Target, a helix-turn-helix domain-containing protein from Nocardioides: MPADSFDPDVKEAARARLRARAEETRRKASPELTARQVAGLLGCPVSRVIDWAGSEALYAFASEEGLRFPEWQFPDGQRVPYLDLVLPSFGAATRHPYTVEGFLADVPHEELDDLTAVQWLIRGGHPEPVVQLAMSVARGF

Starting binder, a 78-residue minibinder: SAERVLEIIDEGFADNPELRDFFRQTFRDYAALGRGPLKEFLKDSSYGNVQKRFPDLSPEARRKIRRVARRIRRELRR

This is the structural model for those sequences.
Amino acid sequence: MPADSFDPDVKEAARARLRARAEETRRKASPELTARQVAGLLGCPVSRVIDWAGSEALYAFASEEGLRFPEWQFPDGQRVPYLDLVLPSFGAATRHPYTVEGFLADVPHEELDDLTAVQWLIRGGHPEPVVQLAMSVARGF
Amino acid sequence: SAERVLEIIDEGFADNPELRDFFRQTFRDYAALGRGPLKEFLKDSSYGNVQKRFPDLSPEARRKIRRVARRIRRELRR
């Protein structure tokens, strides 16, 4: 598609549409907590929250103002179990917070009896099927 | 080829014009920006990002999205 890739007006329109979609996704995403807010929620020191982020027992991503922790991982004020097994299986996909949120918190999976991964894990479900789903995200299935 | 990807989308979402139009436009937008951005097309069209935009997807629609994404990935590797 040489002519389409050369036309700057077509490219700018494409950028605008994709930017608008990204903003809509961000607006609909789970609230993002600071480490201090997580510490308050869990009743633990901020240093513990940072340690958990470092060991992938909590999911965090960097922002200009520090680490952000999506709220989907704290149902009823409790940590989702087994994130330290699940998050590494995403590989490079962990750099995409909305992909992680989508697969773990938003989408019911037939492999998990039509539950989201978060619902499955907090109800005592075995982590292995969730690990397999995360690995398939990393491969881009 | 771009035409083949659009055919896959049209076939996969023949009975869901809203998903078909969404995937067609998304593909065209990424393709217009070139090879690098086109690699992001399937990530943007993943279940999670689609679910946020279409929160009432049926299990059947989610299965179609998985199937269509797999076919497109195979086509783009050619």

The site has two main parts: a target helix running through A14, R17, L18 and R21, and a region around F103, V107 and E110, near the chain's end. All structures and binding outcomes here are computed rather than measured. Each candidate is compared with the reference, the best design so far, initially the starting binder.

## A2→Q

Binder A2, in helix 1, rests against target M1. In which direction does A2→Q shift predicted affinity?

Neither; it is likely unchanged, and the reference stays. Glutamine only grazes M1, suggesting that this contact matters little.

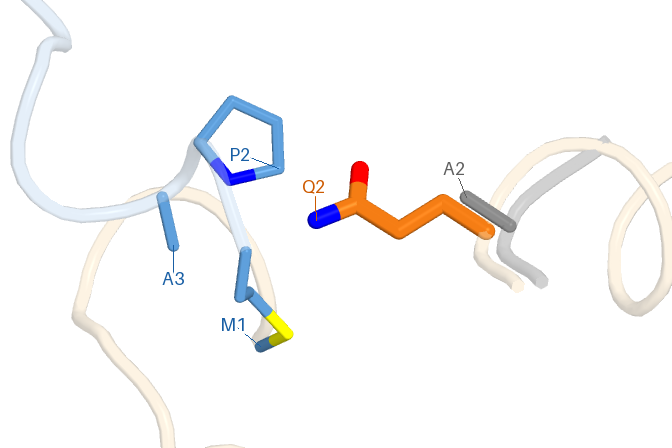
A2→Q beside target M1, P2 and A3, with the old side chain gray, the new one orange and target residues blue. In every panel, a dashed line is a polar contact in that particular model; a bond that most other predictions lack is treated as absent in the text.

## D29→Y/Q51→L

Binder D29, in helix 2, lies against target A14 and L18 and forms a salt bridge with R17. Binder Q51, in helix 4, contacts target D106 and V107. Is D29→Y/Q51→L predicted to strengthen or weaken binding?

It is predicted to weaken it greatly, leaving no reliable pose. Losing the salt bridge is a plausible cause, but the two replacements cannot be separated here.

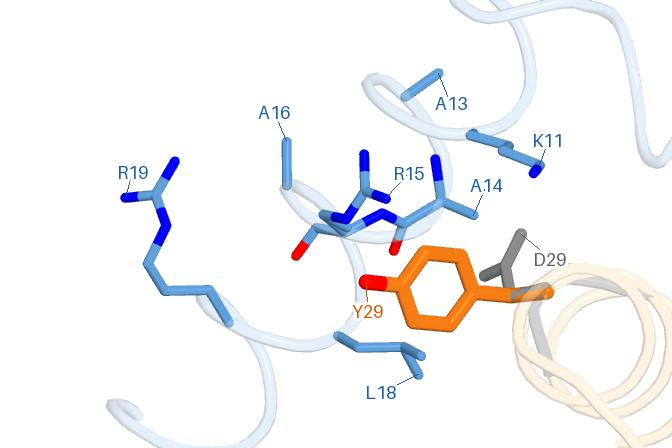
D29→Y, overlaid on the reference pose, near target A14, R15 and L18.

## K52→E

Binder K52, in helix 4, touches target T25, K28 and A29 and forms salt bridges with E101 and D106. What happens to predicted affinity with K52→E?

It falls steeply, and the model finds no convincing complex. Reversing the charge probably turns attraction to two target carboxylates into repulsion.

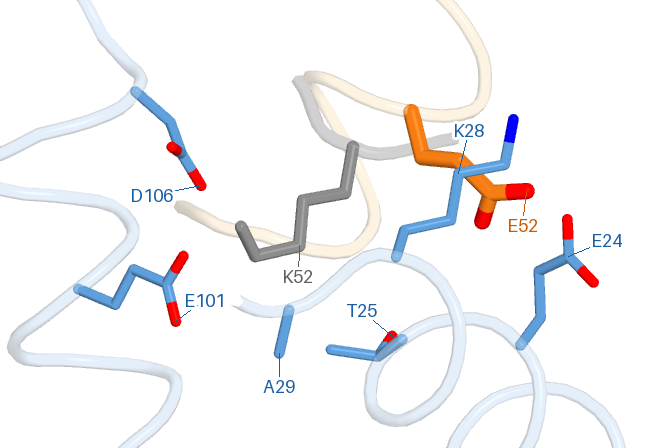
K52→E among target K28, E101 and D106.

## P37→A

Binder P37, in helix 3, has no lasting contact with the target. Which way does P37→A move predicted affinity?

Sharply downward. Alanine makes no steady contact either, and binder Q25 loses its packing against target R17. Direct contacts do not explain so large a drop; proline's rigid backbone may help shape the binder.

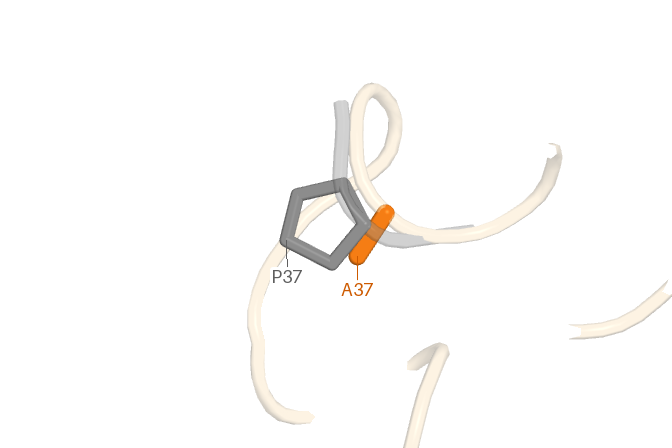
P37→A, with no target residue close enough to draw.

## A32→Y

Binder A32, in helix 2, just brushes target D4, S5, V10, K11 and A14. Should A32→Y strengthen or weaken binding in the model?

It is predicted to weaken it. Tyrosine packs against target V10 and A14, while binder A2 loses touch with target M1. The ring may be too bulky to sit comfortably here.

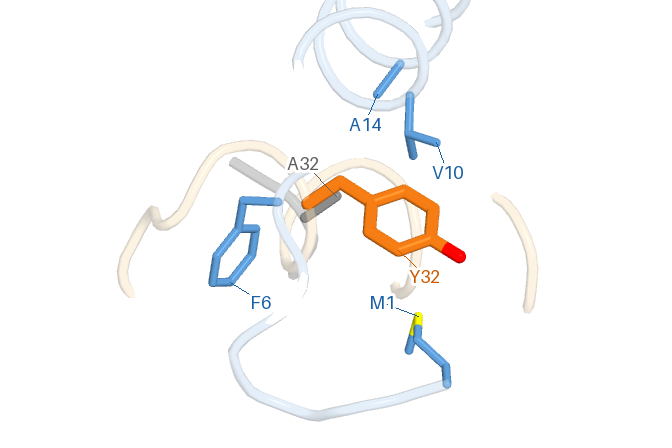
A32→Y near target F6, V10 and A14.

## A32→V/Y47→L

Binder A32 makes only glancing contacts, while Y47, in helix 4, lies against target F103 and V107. What happens to predicted affinity with A32→V/Y47→L?

It rises, and this candidate becomes the reference. Valine settles against target V10, K11 and A14, and leucine keeps both of tyrosine's partners. Binder N49 gains a hydrogen bond to target T99, though A2 leaves target M1. Modest aliphatic side chains may fit these patches better, but neither replacement can take the credit alone.

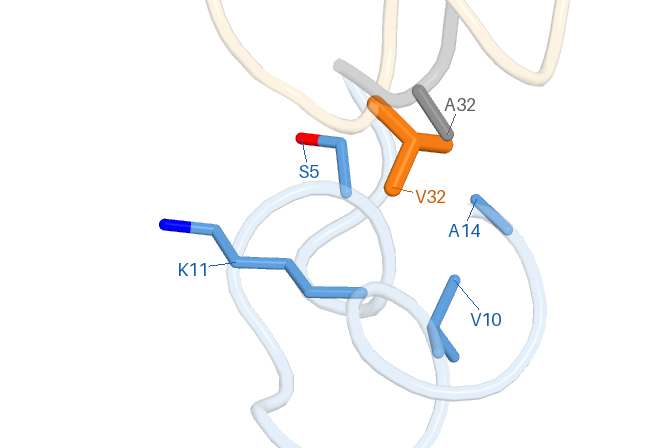
A32→V beside target V10, K11 and A14.

## L47→P

Binder L47 now covers target F103 and V107. In which direction does L47→P shift predicted affinity?

Downward. Proline loses F103 and scarcely reaches V107. Binder R62 gains a salt bridge to target D114, but the hydrogen bonds from binder N49 and R66 to target T99 and H109 disappear. Proline probably covers too little hydrophobic surface and may distort helix 4.

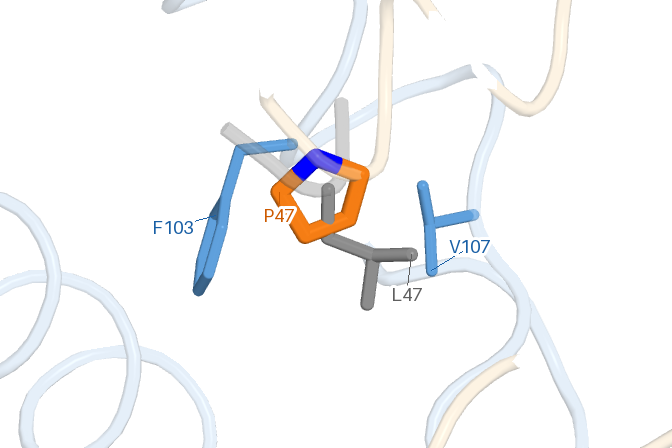
L47→P beside target F103 and V107.

## R77→L

Binder R77, near the end of helix 5, hydrogen-bonds to the backbone of target R139. Is R77→L predicted to strengthen or weaken binding?

Neither; predicted binding stays about the same, so R77 is kept. Leucine makes no steady contact, but binder R73 picks up a hydrogen bond to the backbone of target G140, which may compensate.

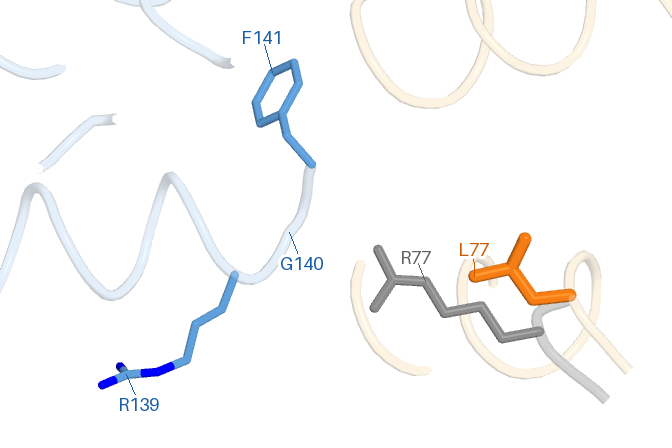
R77→L near target R139, G140 and F141.

## N16→H/L47→F

Binder N16 sits in a loop without steady target contact, and L47 rests on target F103 and V107. What happens to predicted affinity with N16→H/L47→F?

It falls. Histidine likewise finds no partner and phenylalanine keeps both contacts, but binder N49 loses its hydrogen bond to target T99. That bond was also absent with tyrosine and proline at 47, so leucine may position helix 4 best, although N16→H could contribute to the drop.

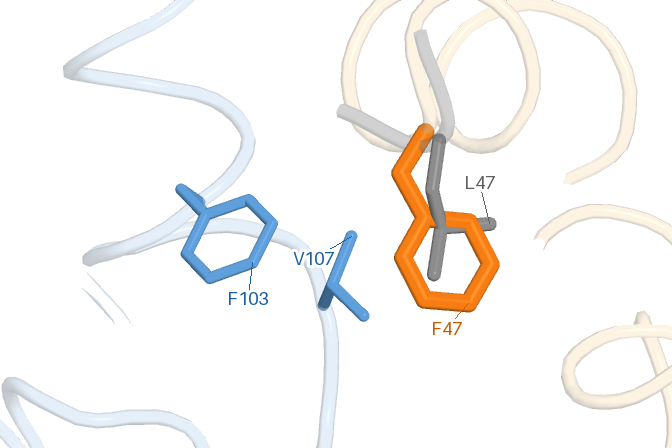
L47→F against target F103 and V107.

## D29→M

Binder D29 still pairs with target R17 and touches A14 and L18. Which way does D29→M move predicted affinity?

Far downward, with no dependable pose. Methionine could offer hydrophobic packing but cannot form the salt bridge. Together with the earlier candidate carrying tyrosine here, this suggests that the negative charge is important.

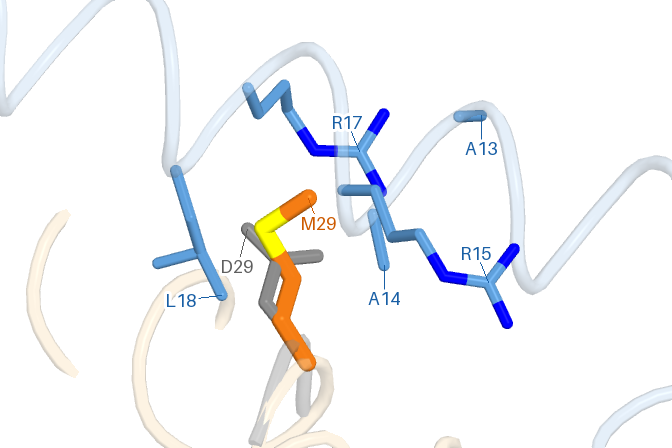
D29→M, overlaid on the reference pose, near target A14, R17 and L18.

## R63→L

Binder R63, in helix 5, lies against target E110 and forms a salt bridge with it. Should R63→L strengthen or weaken binding in the model?

It is predicted to weaken it. Leucine has no lasting target contact, and binder R66 loses its salt bridge to target E111. New packing between binder D29 and target R17 does not make up for this. The acidic loop appears to prefer positive partners.

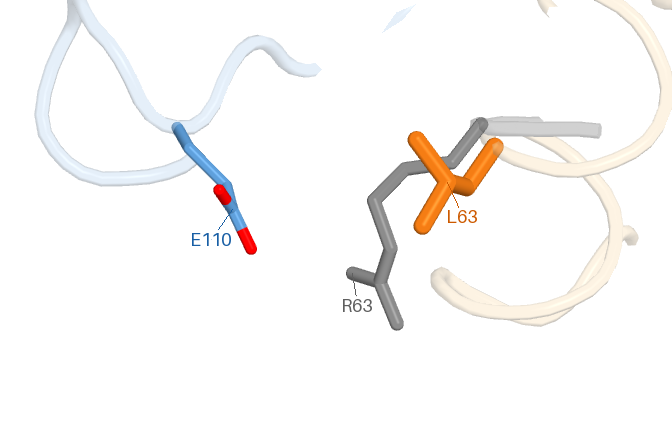
R63→L near target E110.

## R62→M/R63→M

Binder R62, also in helix 5, rests on target P108 and hydrogen-bonds to its backbone, while R63 pairs with target E110. What happens to predicted affinity with R62→M/R63→M?

It falls steeply, and no trustworthy pose emerges. Methionine is long like arginine but lacks its charge and side-chain hydrogen-bond donors. The drop exceeds that of R63→L, hinting that R62 matters too, though it is not tested alone.

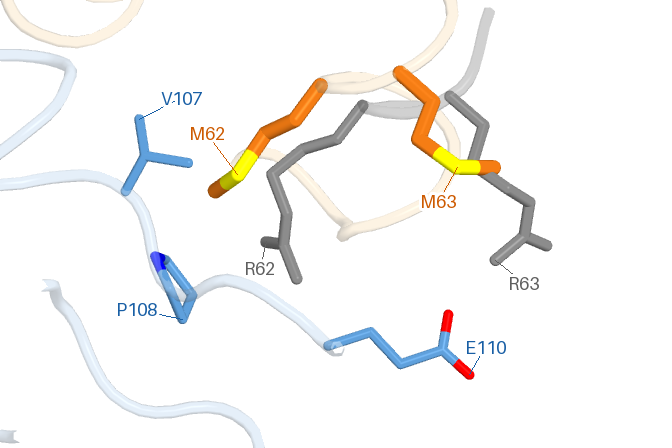
R62→M/R63→M near target V107, P108 and E110.

## K39→P

Binder K39, in helix 3, sits close to the similarly charged target R95. In which direction does K39→P shift predicted affinity?

Strongly downward; the model cannot place the binder with confidence. Proline lacks the backbone NH that a helix uses for hydrogen bonding, so damage to helix 3 probably outweighs any relief of repulsion.

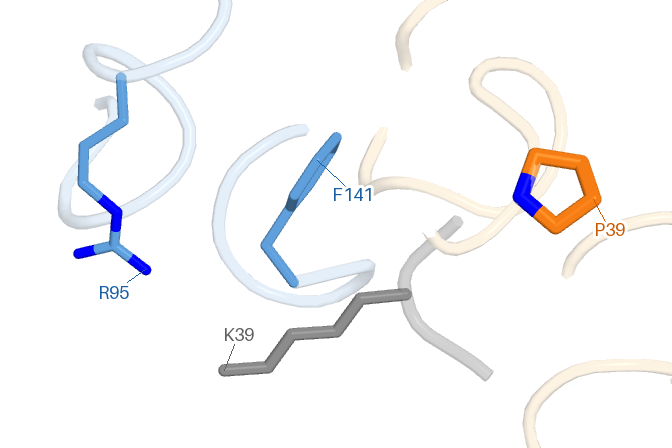
K39→P, overlaid on the reference pose, near target R95 and F141.

## Y30→K

Binder Y30, in helix 2, packs against target L18. Is Y30→K predicted to strengthen or weaken binding?

It is predicted to weaken it severely, with no reliable pose. Lysine likely covers L18 poorly, and it brings a positive charge toward an arginine-rich target helix.

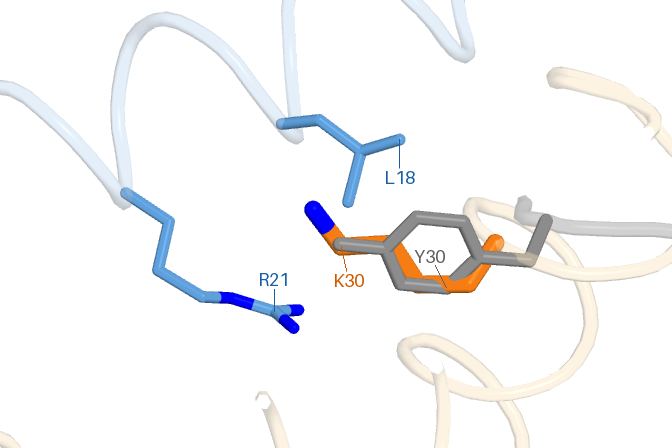
Y30→K, overlaid on the reference pose, near target L18 and R21.

## F22→L

Binder F22, in helix 2, leans on target R21. What happens to predicted affinity with F22→L?

It holds about steady, and F22 stays. Leucine hardly reaches R21. Binder K52 and R53 rearrange, giving up a hydrogen bond to target K28 and a salt bridge to E24 while gaining packing on T25, R21 and E24. These changes may roughly cancel, and the ring seems dispensable.

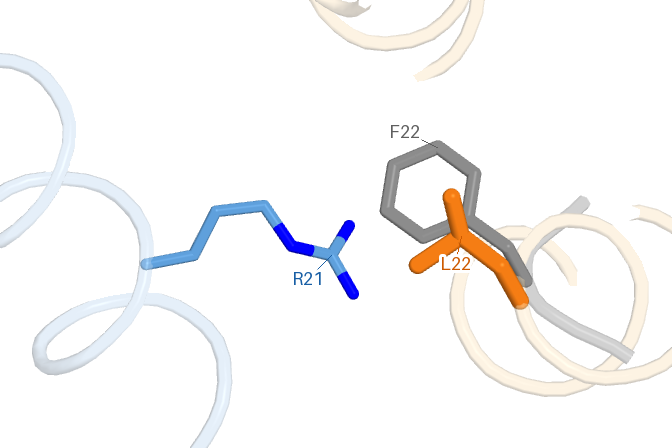
F22→L beside target R21.

## Q25→W

Binder Q25, in helix 2, lies against target R17. Which way does Q25→W move predicted affinity?

Sharply downward. Tryptophan makes no steady target contact, and the whole binder shifts, separating its R53 from target R21. The large ring may not fit beside R17 in the original arrangement.

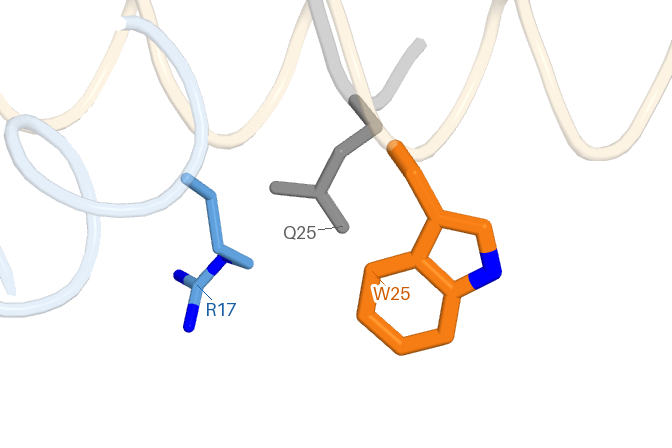
Q25→W near target R17.

## V32→E

Binder V32 nestles against target V10, K11 and A14. Should V32→E strengthen or weaken binding in the model?

It is predicted to weaken it. Glutamate keeps those contacts and adds target S5, while binder K52 and R73 gain hydrogen bonds to the target backbone at K28 and G140. Yet it forms no salt bridge with K11, and placing a charge against nonpolar V10 and A14 probably costs more than the additions return.

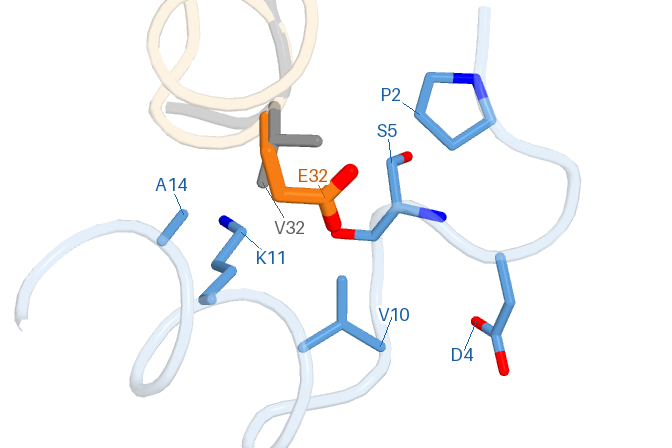
V32→E among target S5, V10, K11 and A14.

## K43→Y

Binder K43, in helix 3, contacts target H96 and F141. What happens to predicted affinity with K43→Y?

It rises, making this candidate the reference. Tyrosine keeps both contacts and reaches target A93. Binder L42 and S46 now also pack against target F141, and binder D29 against target R17, though K52 loses a backbone hydrogen bond to target K28. An aromatic ring probably suits the H96 and F141 rings better than a flexible, charged lysine does.

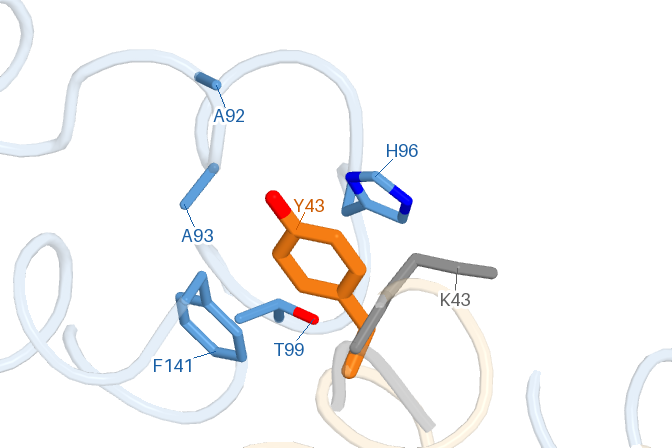
K43→Y among target A93, H96 and F141.

## The resulting design

The best design overall carries A32→V/K43→Y/Y47→L: SAERVLEIIDEGFADNPELRDFFRQTFRDYAVLGRGPLKEFLYDSSLGNVQKRFPDLSPEARRKIRRVARRIRRELRR

Its modelled interface is confident, and its predicted binding is far better than that of the starting binder.

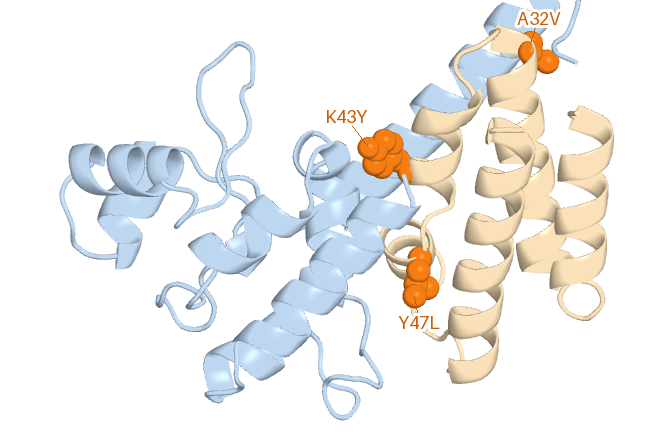
The whole final complex, with the target pale blue, the binder pale orange and the side chains that differ from the start as orange spheres.

## What this target wants

The predictions favor matched charges at several points: an acid at binder position 29 for target R17, lysine at 52 for E101 and D106, and arginine at 63 for E110. Arginine at 62, against target P108, probably helps as well.

Among the packing positions, they favor tyrosine at 30 over target L18 and tyrosine at 43 against A93, H96 and F141. Valine at 32 suits the patch formed by target V10, K11 and A14, and leucine at 47 suits F103 and V107, although the gain from these two appears only as a pair. Binder positions 2, 22 and 77 tolerate the replacements tried.

The predictions argue against removing or reversing the paired charges, putting large rings at 25 or 32, placing glutamate at 32 or lysine at 30, and introducing proline at the helical positions 39 and 47. They also favor keeping the existing P37, even though it makes no steady contact with the target.